The target is 3-hydroxyacyl-[acyl-carrier-protein] dehydratase FabZ, from bacteria.

Target sequence: MSANFTDVLEIKKILPHRYPFLLLDRILELDLENLKVKALKNVTVNEEFFNGHFPEFPVMPGVLIIEAMAQAGAYLMIQKARAEGIEGDFTVLFAGIENAKFRKPVVPGDQIIFEVEGLNIKKSMGKIKAVATVDGNVVCEAVLMAALKKS

Starting minibinder sequence: GEAEREAVIKVYDKYKDRYKKIIEGGDLKELEKLYKDIEEDTKSNAVIQHYFILFILVAKSLLEDPEGFYMTAPHMIADFKTIFLPLLVEFKNQ

A model of the two together, with the target as the first chain:
Amino acid sequence: MSANFTDVLEIKKILPHRYPFLLLDRILELDLENLKVKALKNVTVNEEFFNGHFPEFPVMPGVLIIEAMAQAGAYLMIQKARAEGIEGDFTVLFAGIENAKFRKPVVPGDQIIFEVEGLNIKKSMGKIKAVATVDGNVVCEAVLMAALKKS
Amino acid sequence: GEAEREAVIKVYDKYKDRYKKIIEGGDLKELEKLYKDIEEDTKSNAVIQHYFILFILVAKSLLEDPEGFYMTAPHMIADFKTIFLPLLVEFKNQ
Repeated sequence: MSANFTDVLEIKKILPHRYPFLLLDRILELDLENLKVKALKNVTVNEEFFNGHFPEFPVMPGVLIIEAMAQAGAYLMIQKARAEGIEGDFTVLFAGIENAKFRKPVVPGDQIIFEVEGLNIKKSMGKIKAVATVDGNVVCEAVLMAALKKS
Repeated sequence: GEAEREAVIKVYDKYKDRYKKIIEGGDLKELEKLYKDIEEDTKSNAVIQHYFILFILVAKSLLEDPEGFYMTAPHMIADFKTIFLPLLVEFKNQ
């Protein structure tokens, strides 16, 4: 029986991020025609970033939610480049954030769904719209800009 | 890794007091100056630059729209060392 998602071993073939900075557990959907990707992260009590953030109130740091959305966007950009015949390994460099909103805290036990859409994906640059939800409620949203470099 | 960890600590120690003062005062103009200083200081190390720029840009977003954030900016921003430094060490030490 075939899996209906891309697992972490396959993600690692596309993204250069590794433990503990790889923040995506699965790719749920990839639509290169419409420049969309859907990914997920399970947030657990064992996450290193809860050490000191905060002892009496564990909450996932907002900067790491943005980083996870950027990794989903990087996955989309790299897969688009590969589908267009651009071969090799890629590095995605963060270039900017617009209109970031942090709507609700993300806590242990949450499953974050990342939905990312390419607004303008070029050979070496990308602008993406990203939304993160938990239980159907928006927890974070932003427009992210990144550069794609062939390594 | 360990060399990257030490470089991150140096940048952090250099700018931490200035950063804290800017955030406590909500001074977007000084944050932009800090962004440029850090960008120049880290231009030769893309990994270090990436994490500091990410942190500063999130801080800027919080100061520009505090109502879009459920917690006070100082709690989320002031924890750079707590959030990123352990991750960078483990990333190198696989």

Every structure and every effect on binding described here comes from computation, not experiment.

Problem: With S61→M in helix 3 and H75→V in helix 4, does the binder still hold onto the target as well as before?

Solution: No, it is predicted to hold on far less well. Binder S61 grazes target I97 and A100, and binder H75 rests against target F54. The variant cannot be placed reliably, so contacts cannot say which swap hurts. The start remains the running best.

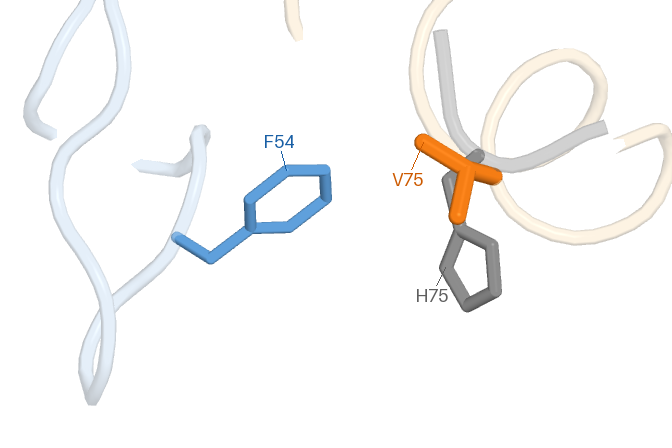
H75→V beside target F54, with the old side chain gray, the new one orange and target residues blue. In every panel, a dashed line is a polar contact in that particular model; a bond that most other predictions lack is treated as absent in the text.

Problem: Is F69→S, in the binder loop between helices 3 and 4, worth pursuing?

Solution: Yes, predicted binding is far better. Serine keeps phenylalanine's contact with target F102 and adds a hydrogen bond to its backbone. Nearby, binder S61 and D65 gain hydrogen bonds to target A100 and K101, although binder G68 loses one to target F102. A small polar side chain probably suits this accessible backbone better than a ring does. This becomes the running best.

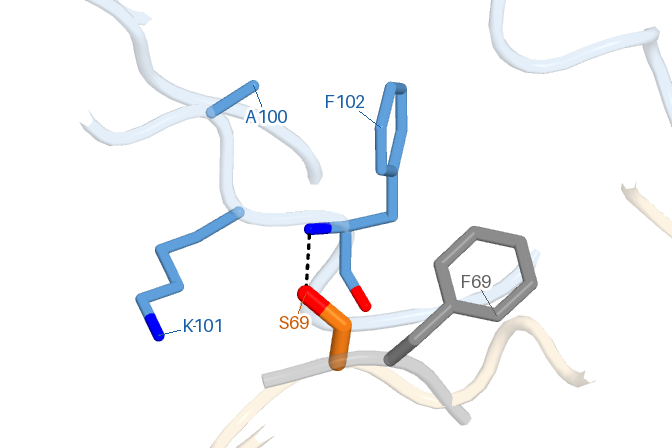
F69→S with target A100, K101 and F102.

Problem: Would one expect L87→D, in helix 4, to bind less well than the running best?

Solution: Yes, weaker binding is expected. Leucine lies against target F21, whereas aspartate puts a negative charge near target E48. Binder P86 and V89 also lose contacts along target Y19 to F21. Repulsion and lost hydrophobic packing probably both contribute, and the swap is dropped.

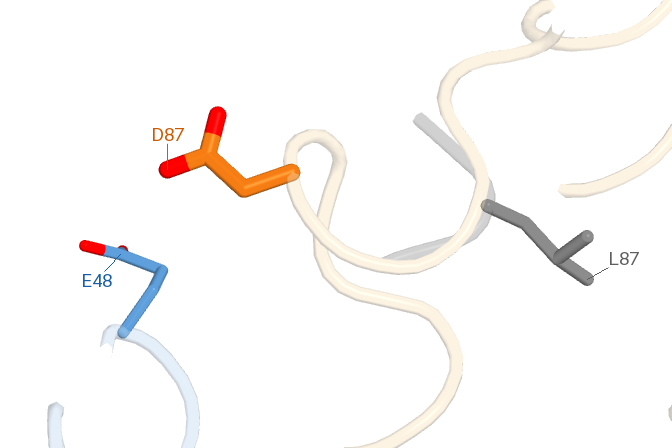
L87→D near target E48, with the old binder laid onto the new pose.

Problem: Should K21→E, in helix 1, be considered a gain-of-binding swap?

Solution: No, its predicted effect is neutral. Neither side chain makes lasting contact with the target, which likely explains why reversing the charge matters so little. The binder keeps K21.

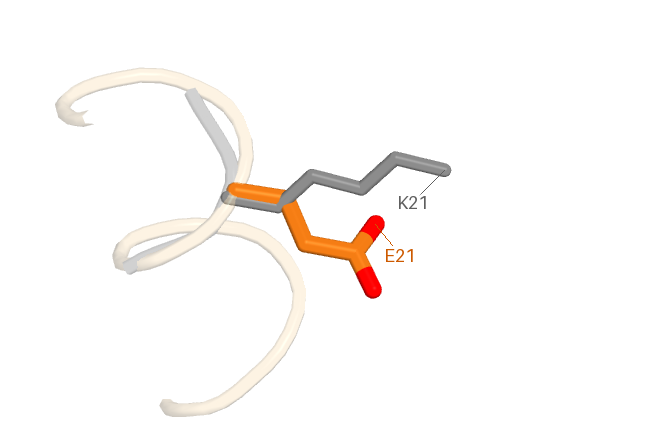
K21→E, with no target residue close enough to draw.

Problem: Should E90→Y, in helix 4, bind the target worse than the running best?

Solution: No, it is predicted to bind far better. Glutamate only skims target Y19, P20 and F21, while tyrosine settles against that phenylalanine. An aromatic ring plausibly suits this nonpolar patch better than a charge. Elsewhere, binder L57 and T82 gain packing and binder D79 loses hydrogen bonds. Y90 joins S69 in the running best.

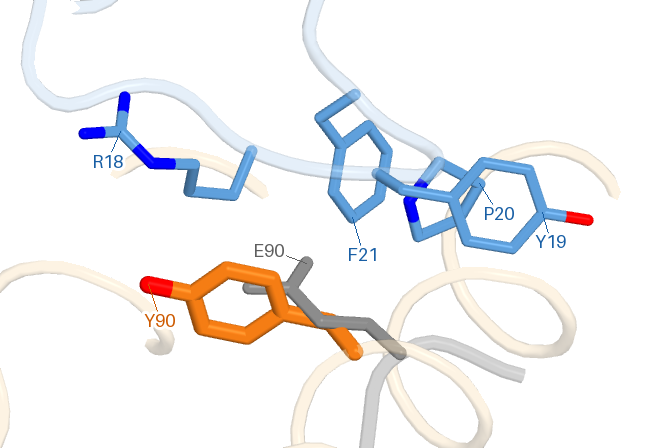
E90→Y with target R18, Y19, P20 and F21.

Problem: Is binding preserved with D65→N in the binder loop?

Solution: No, predicted binding is reduced. Both residues make a backbone hydrogen bond to target K101, but only aspartate forms a salt bridge with it. Since asparagine is nearly the same size, the missing charge is the likely cause. D65 stays.

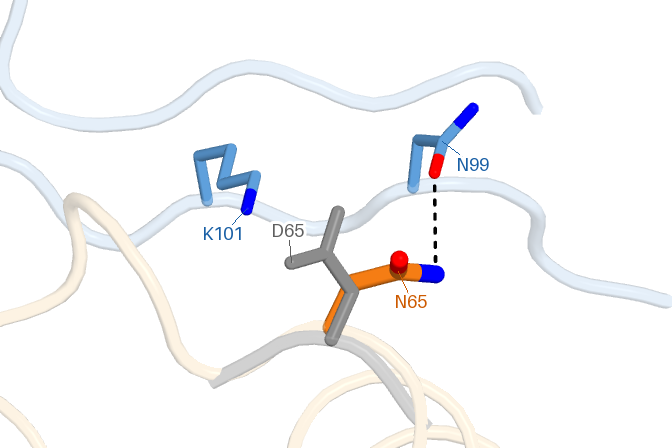
D65→N with target N99 and K101.

Problem: With S69→Y in the loop, does the binder hold on as well as before?

Solution: No, it holds on less well in the prediction. Tyrosine still touches target F102 but loses the hydrogen bond to its backbone, and binder D65 and E67 lose their backbone bonds to target K101. Its hydroxyl probably sits too far out to replace serine's, and S69 is retained.

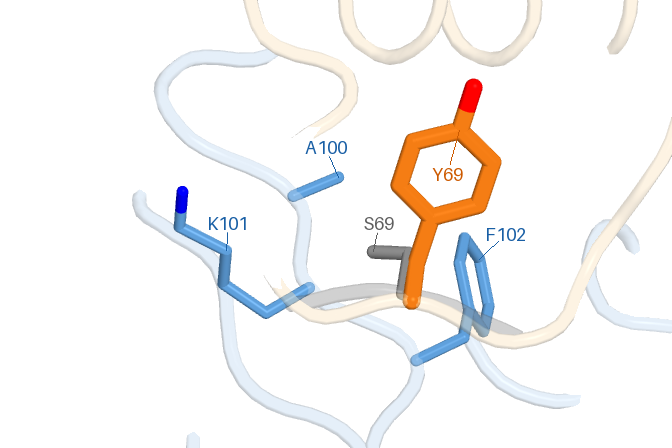
S69→Y with target A100, K101 and F102.

Problem: Is the helix 4 pair D79→Y and P86→I worth pursuing?

Solution: No, it is predicted to bind worse. Tyrosine extends aspartate's contact with target V63 to H53, P61 and G62, hydrogen bonding to the glycine backbone. Isoleucine adds target F49 to proline's contacts with P20 and F21. However, binder Y70 and T82 lose packing, so the added bulk may displace other parts of the interface. Neither swap can be blamed alone, and neither is kept.

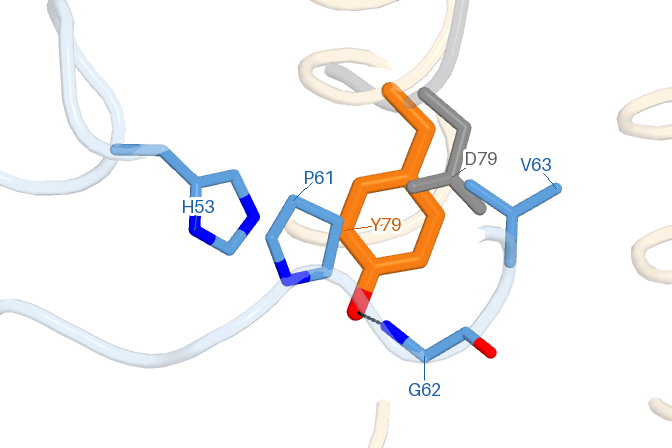
D79→Y with target H53, P61, G62 and V63.

Problem: Would one anticipate weaker binding from L57→V in helix 3 together with M71→W in the loop?

Solution: Yes, weaker binding is predicted. Valine keeps leucine's contacts with target F94 and I97, but tryptophan loses methionine's hold on target G62 and F102. Binder H75 and A78 also lose touch with target F54. This hints that the rigid ring fits poorly where a flexible chain lay, though the round does not separate the swaps. Both are dropped.

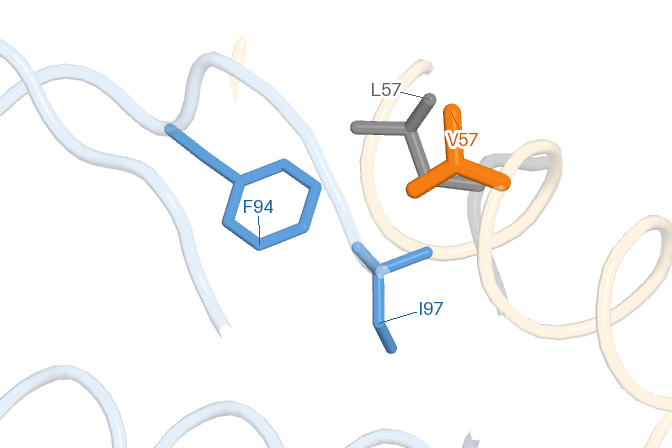
L57→V with target F94 and I97.

Problem: Does S69→A, in the loop, count as a gain-of-binding swap?

Solution: No, the predicted loss is large. Alanine lacks the hydroxyl that bonds to the backbone of target F102 and hardly reaches that residue. Backbone bonds from binder D65, E67 and G68 to target K101 and R103 disappear too. Smallness alone is apparently not enough: serine's hydroxyl seems to hold the loop in register. S69 stays.

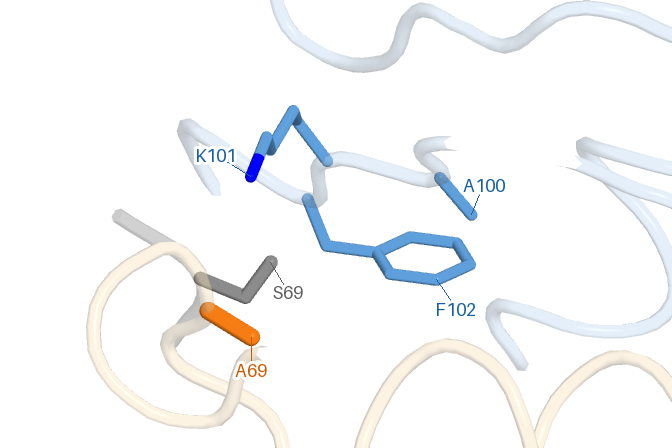
S69→A with target A100, K101 and F102.

Problem: Should L62→F in helix 3, combined with D65→G in the loop, bind worse than the running best?

Solution: Yes, its computed binding is worse. Leucine touches target F102, while the new phenylalanine finds no steady partner. Glycine keeps the backbone bond to target K101 but forfeits the salt bridge. That loss echoes D65→N, though either swap could contribute here. Neither is carried forward.

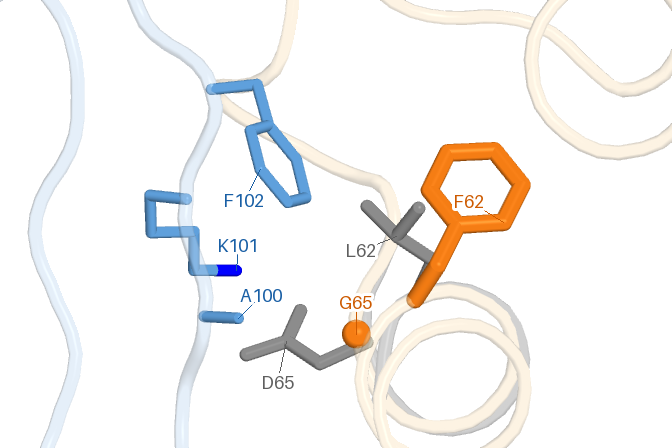
D65→G and L62→F with target A100, K101 and F102.

Problem: Is binding preserved with I83→W in helix 4?

Solution: No, modelled binding is reduced. Isoleucine touches target V63, and tryptophan reaches F21, L64 and E67 as well, while binder L57 loses target F94. The contacts do not readily explain the decline, though the large ring may crowd the site. The binder keeps I83.

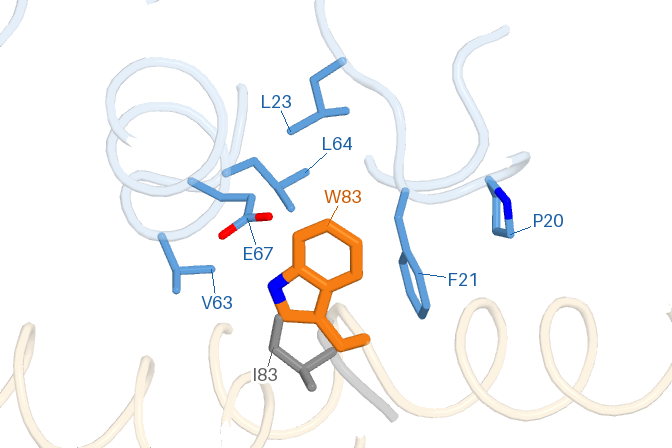
I83→W with target F21, V63, L64 and E67 among its neighbors.

Problem: With F55→V in helix 3 and P86→L in helix 4, does the binder still hold on as well?

Solution: Yes, and it is predicted to hold on better. Valine largely gives up phenylalanine's contact with target V63. Leucine keeps proline's contacts with target P20 and F21 and adds E48 and L64, while binder D79 gains a hydrogen bond to the backbone of target V63. Leucine may fill this patch better and suits a helix better than proline, but the credit cannot be divided. Both swaps enter the running best.

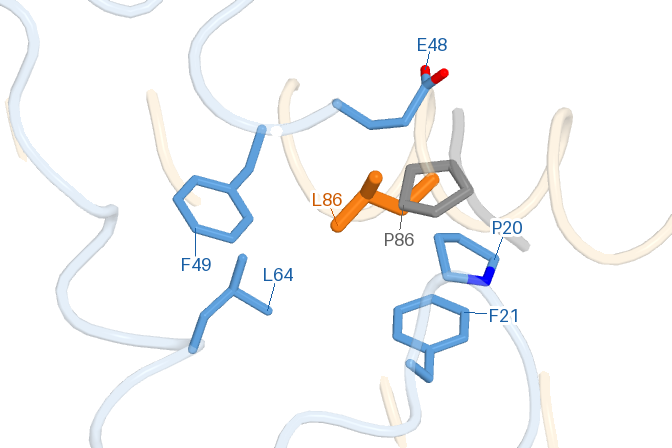
P86→L with target P20, F21, E48, F49 and L64.

Problem: Is Y51→L, in helix 3, worth pursuing?

Solution: Not for binding, which is predicted to be about the same. Leucine keeps the contact with target F21 but loses tyrosine's packing and hydrogen bond with target E67. That bond may be dispensable, or offset by new contacts from binder S61 and T82. Y51 stays.

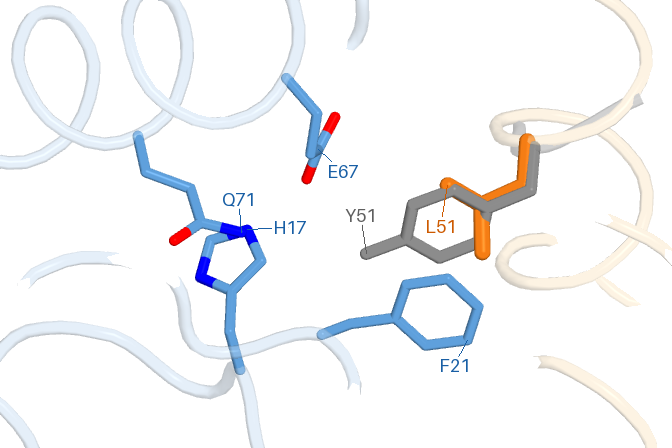
Y51→L with target H17, F21, E67 and Q71.

Problem: Would one expect L57→G, in helix 3, to bind less well than the running best?

Solution: No, comparable binding is expected. Leucine's contact with target I97 nearly vanishes, while binder S61 gains a hydrogen bond to the backbone of target N99. The leucine side chain seems to contribute little in this design. The running best is unchanged.

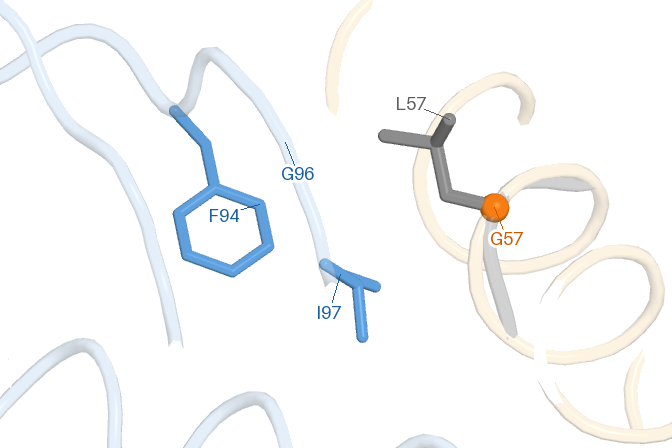
L57→G with target F94, G96 and I97.

Problem: Should Y70→S, in the loop, be considered a gain-of-binding swap?

Solution: No, the computed effect is neutral. Tyrosine's packing along target F102 to P105 is lost, but the backbone-to-backbone bond with F102 survives, and serine adds its own bond to that backbone. Hydrogen bonding may make up for the missing ring. Y70 is retained.

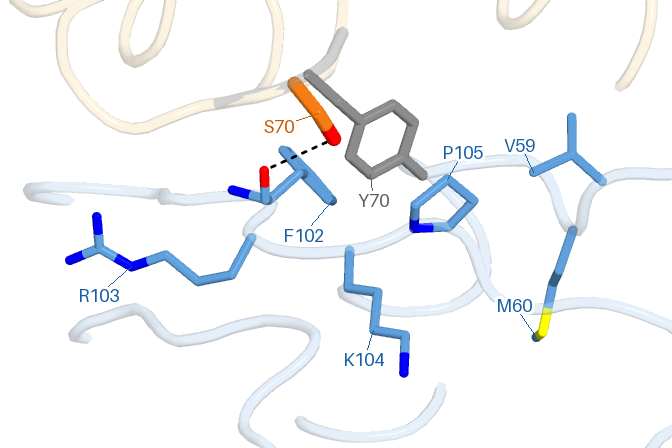
Y70→S with target V59, M60 and F102 to P105.

Problem: Should V89→L, in helix 4, bind worse than the running best?

Solution: No, it is predicted to bind about the same. Both residues touch target Y19 and P20. Leucine also reaches target E48, but binder L86 loses that contact, so the change looks like an even trade. V89 stays.

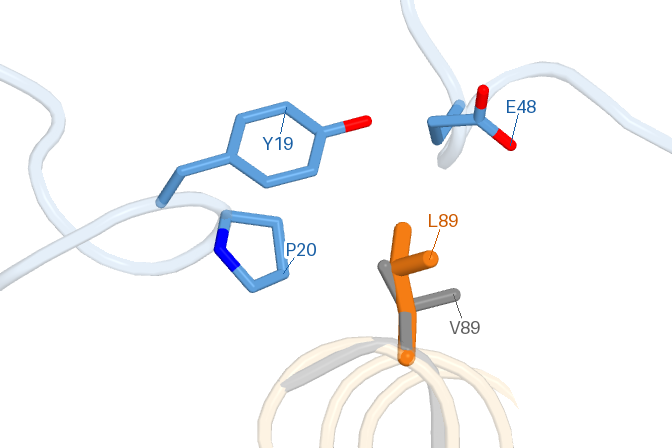
V89→L with target Y19, P20 and E48.

Problem: Is binding preserved with S69→T in the loop?

Solution: Yes, predicted binding is essentially preserved. Like serine, threonine touches target F102 and hydrogen bonds to its backbone. Both carry a hydroxyl close to the main chain, which phenylalanine, tyrosine and alanine lack, so that is probably what matters here. S69 is retained.

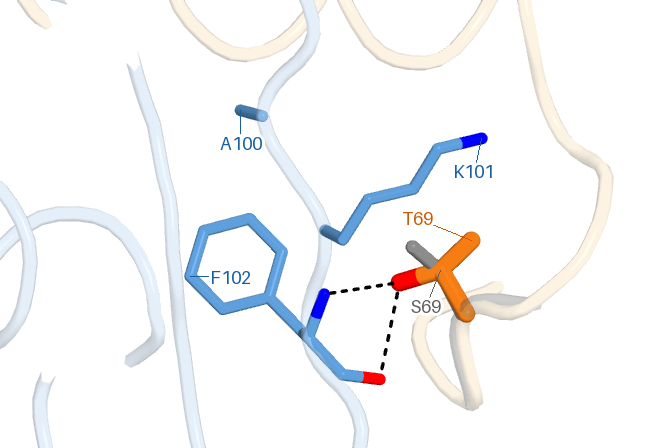
S69→T with target A100, K101 and F102.

The best design overall carries F55→V, F69→S, P86→L and E90→Y. It is predicted to bind far better than the start, with a confidently modelled interface.

Final sequence: GEAEREAVIKVYDKYKDRYKKIIEGGDLKELEKLYKDIEEDTKSNAVIQHYFILVILVAKSLLEDPEGSYMTAPHMIADFKTIFLLLLVYFKNQ

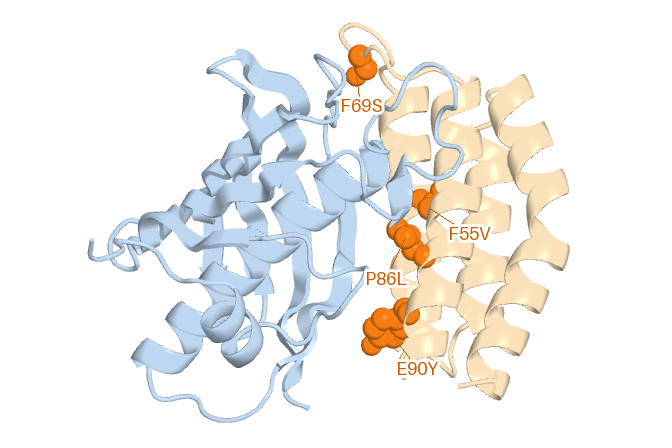
The final complex, with the target pale blue, the binder pale orange and side chains that differ from the start as orange spheres.

The predictions favor a binder loop that hydrogen bonds along target K101 to R103, with serine or threonine at binder position 69 and a negative charge at 65 to pair with target K101. They also favor nonpolar cover for target P20 and F21, supplied by an aromatic ring at binder position 90 and leucine at 87. Leucine at binder position 86 is favored too, though tested only alongside valine at 55. Between these regions, binder L54, V58 and I83 surround target V63, and binder L62 and M71 rest on target F102. Binder positions 51, 57, 70 and 89 each tolerate a swap without gain.

The predictions disfavor a ring or alanine at binder position 69, a neutral residue at 65, an acid at 87 near target E48, and tryptophan at 83. Bulkier residues at binder positions 61, 62, 71 and 79 also warrant caution, although that evidence comes only from paired swaps.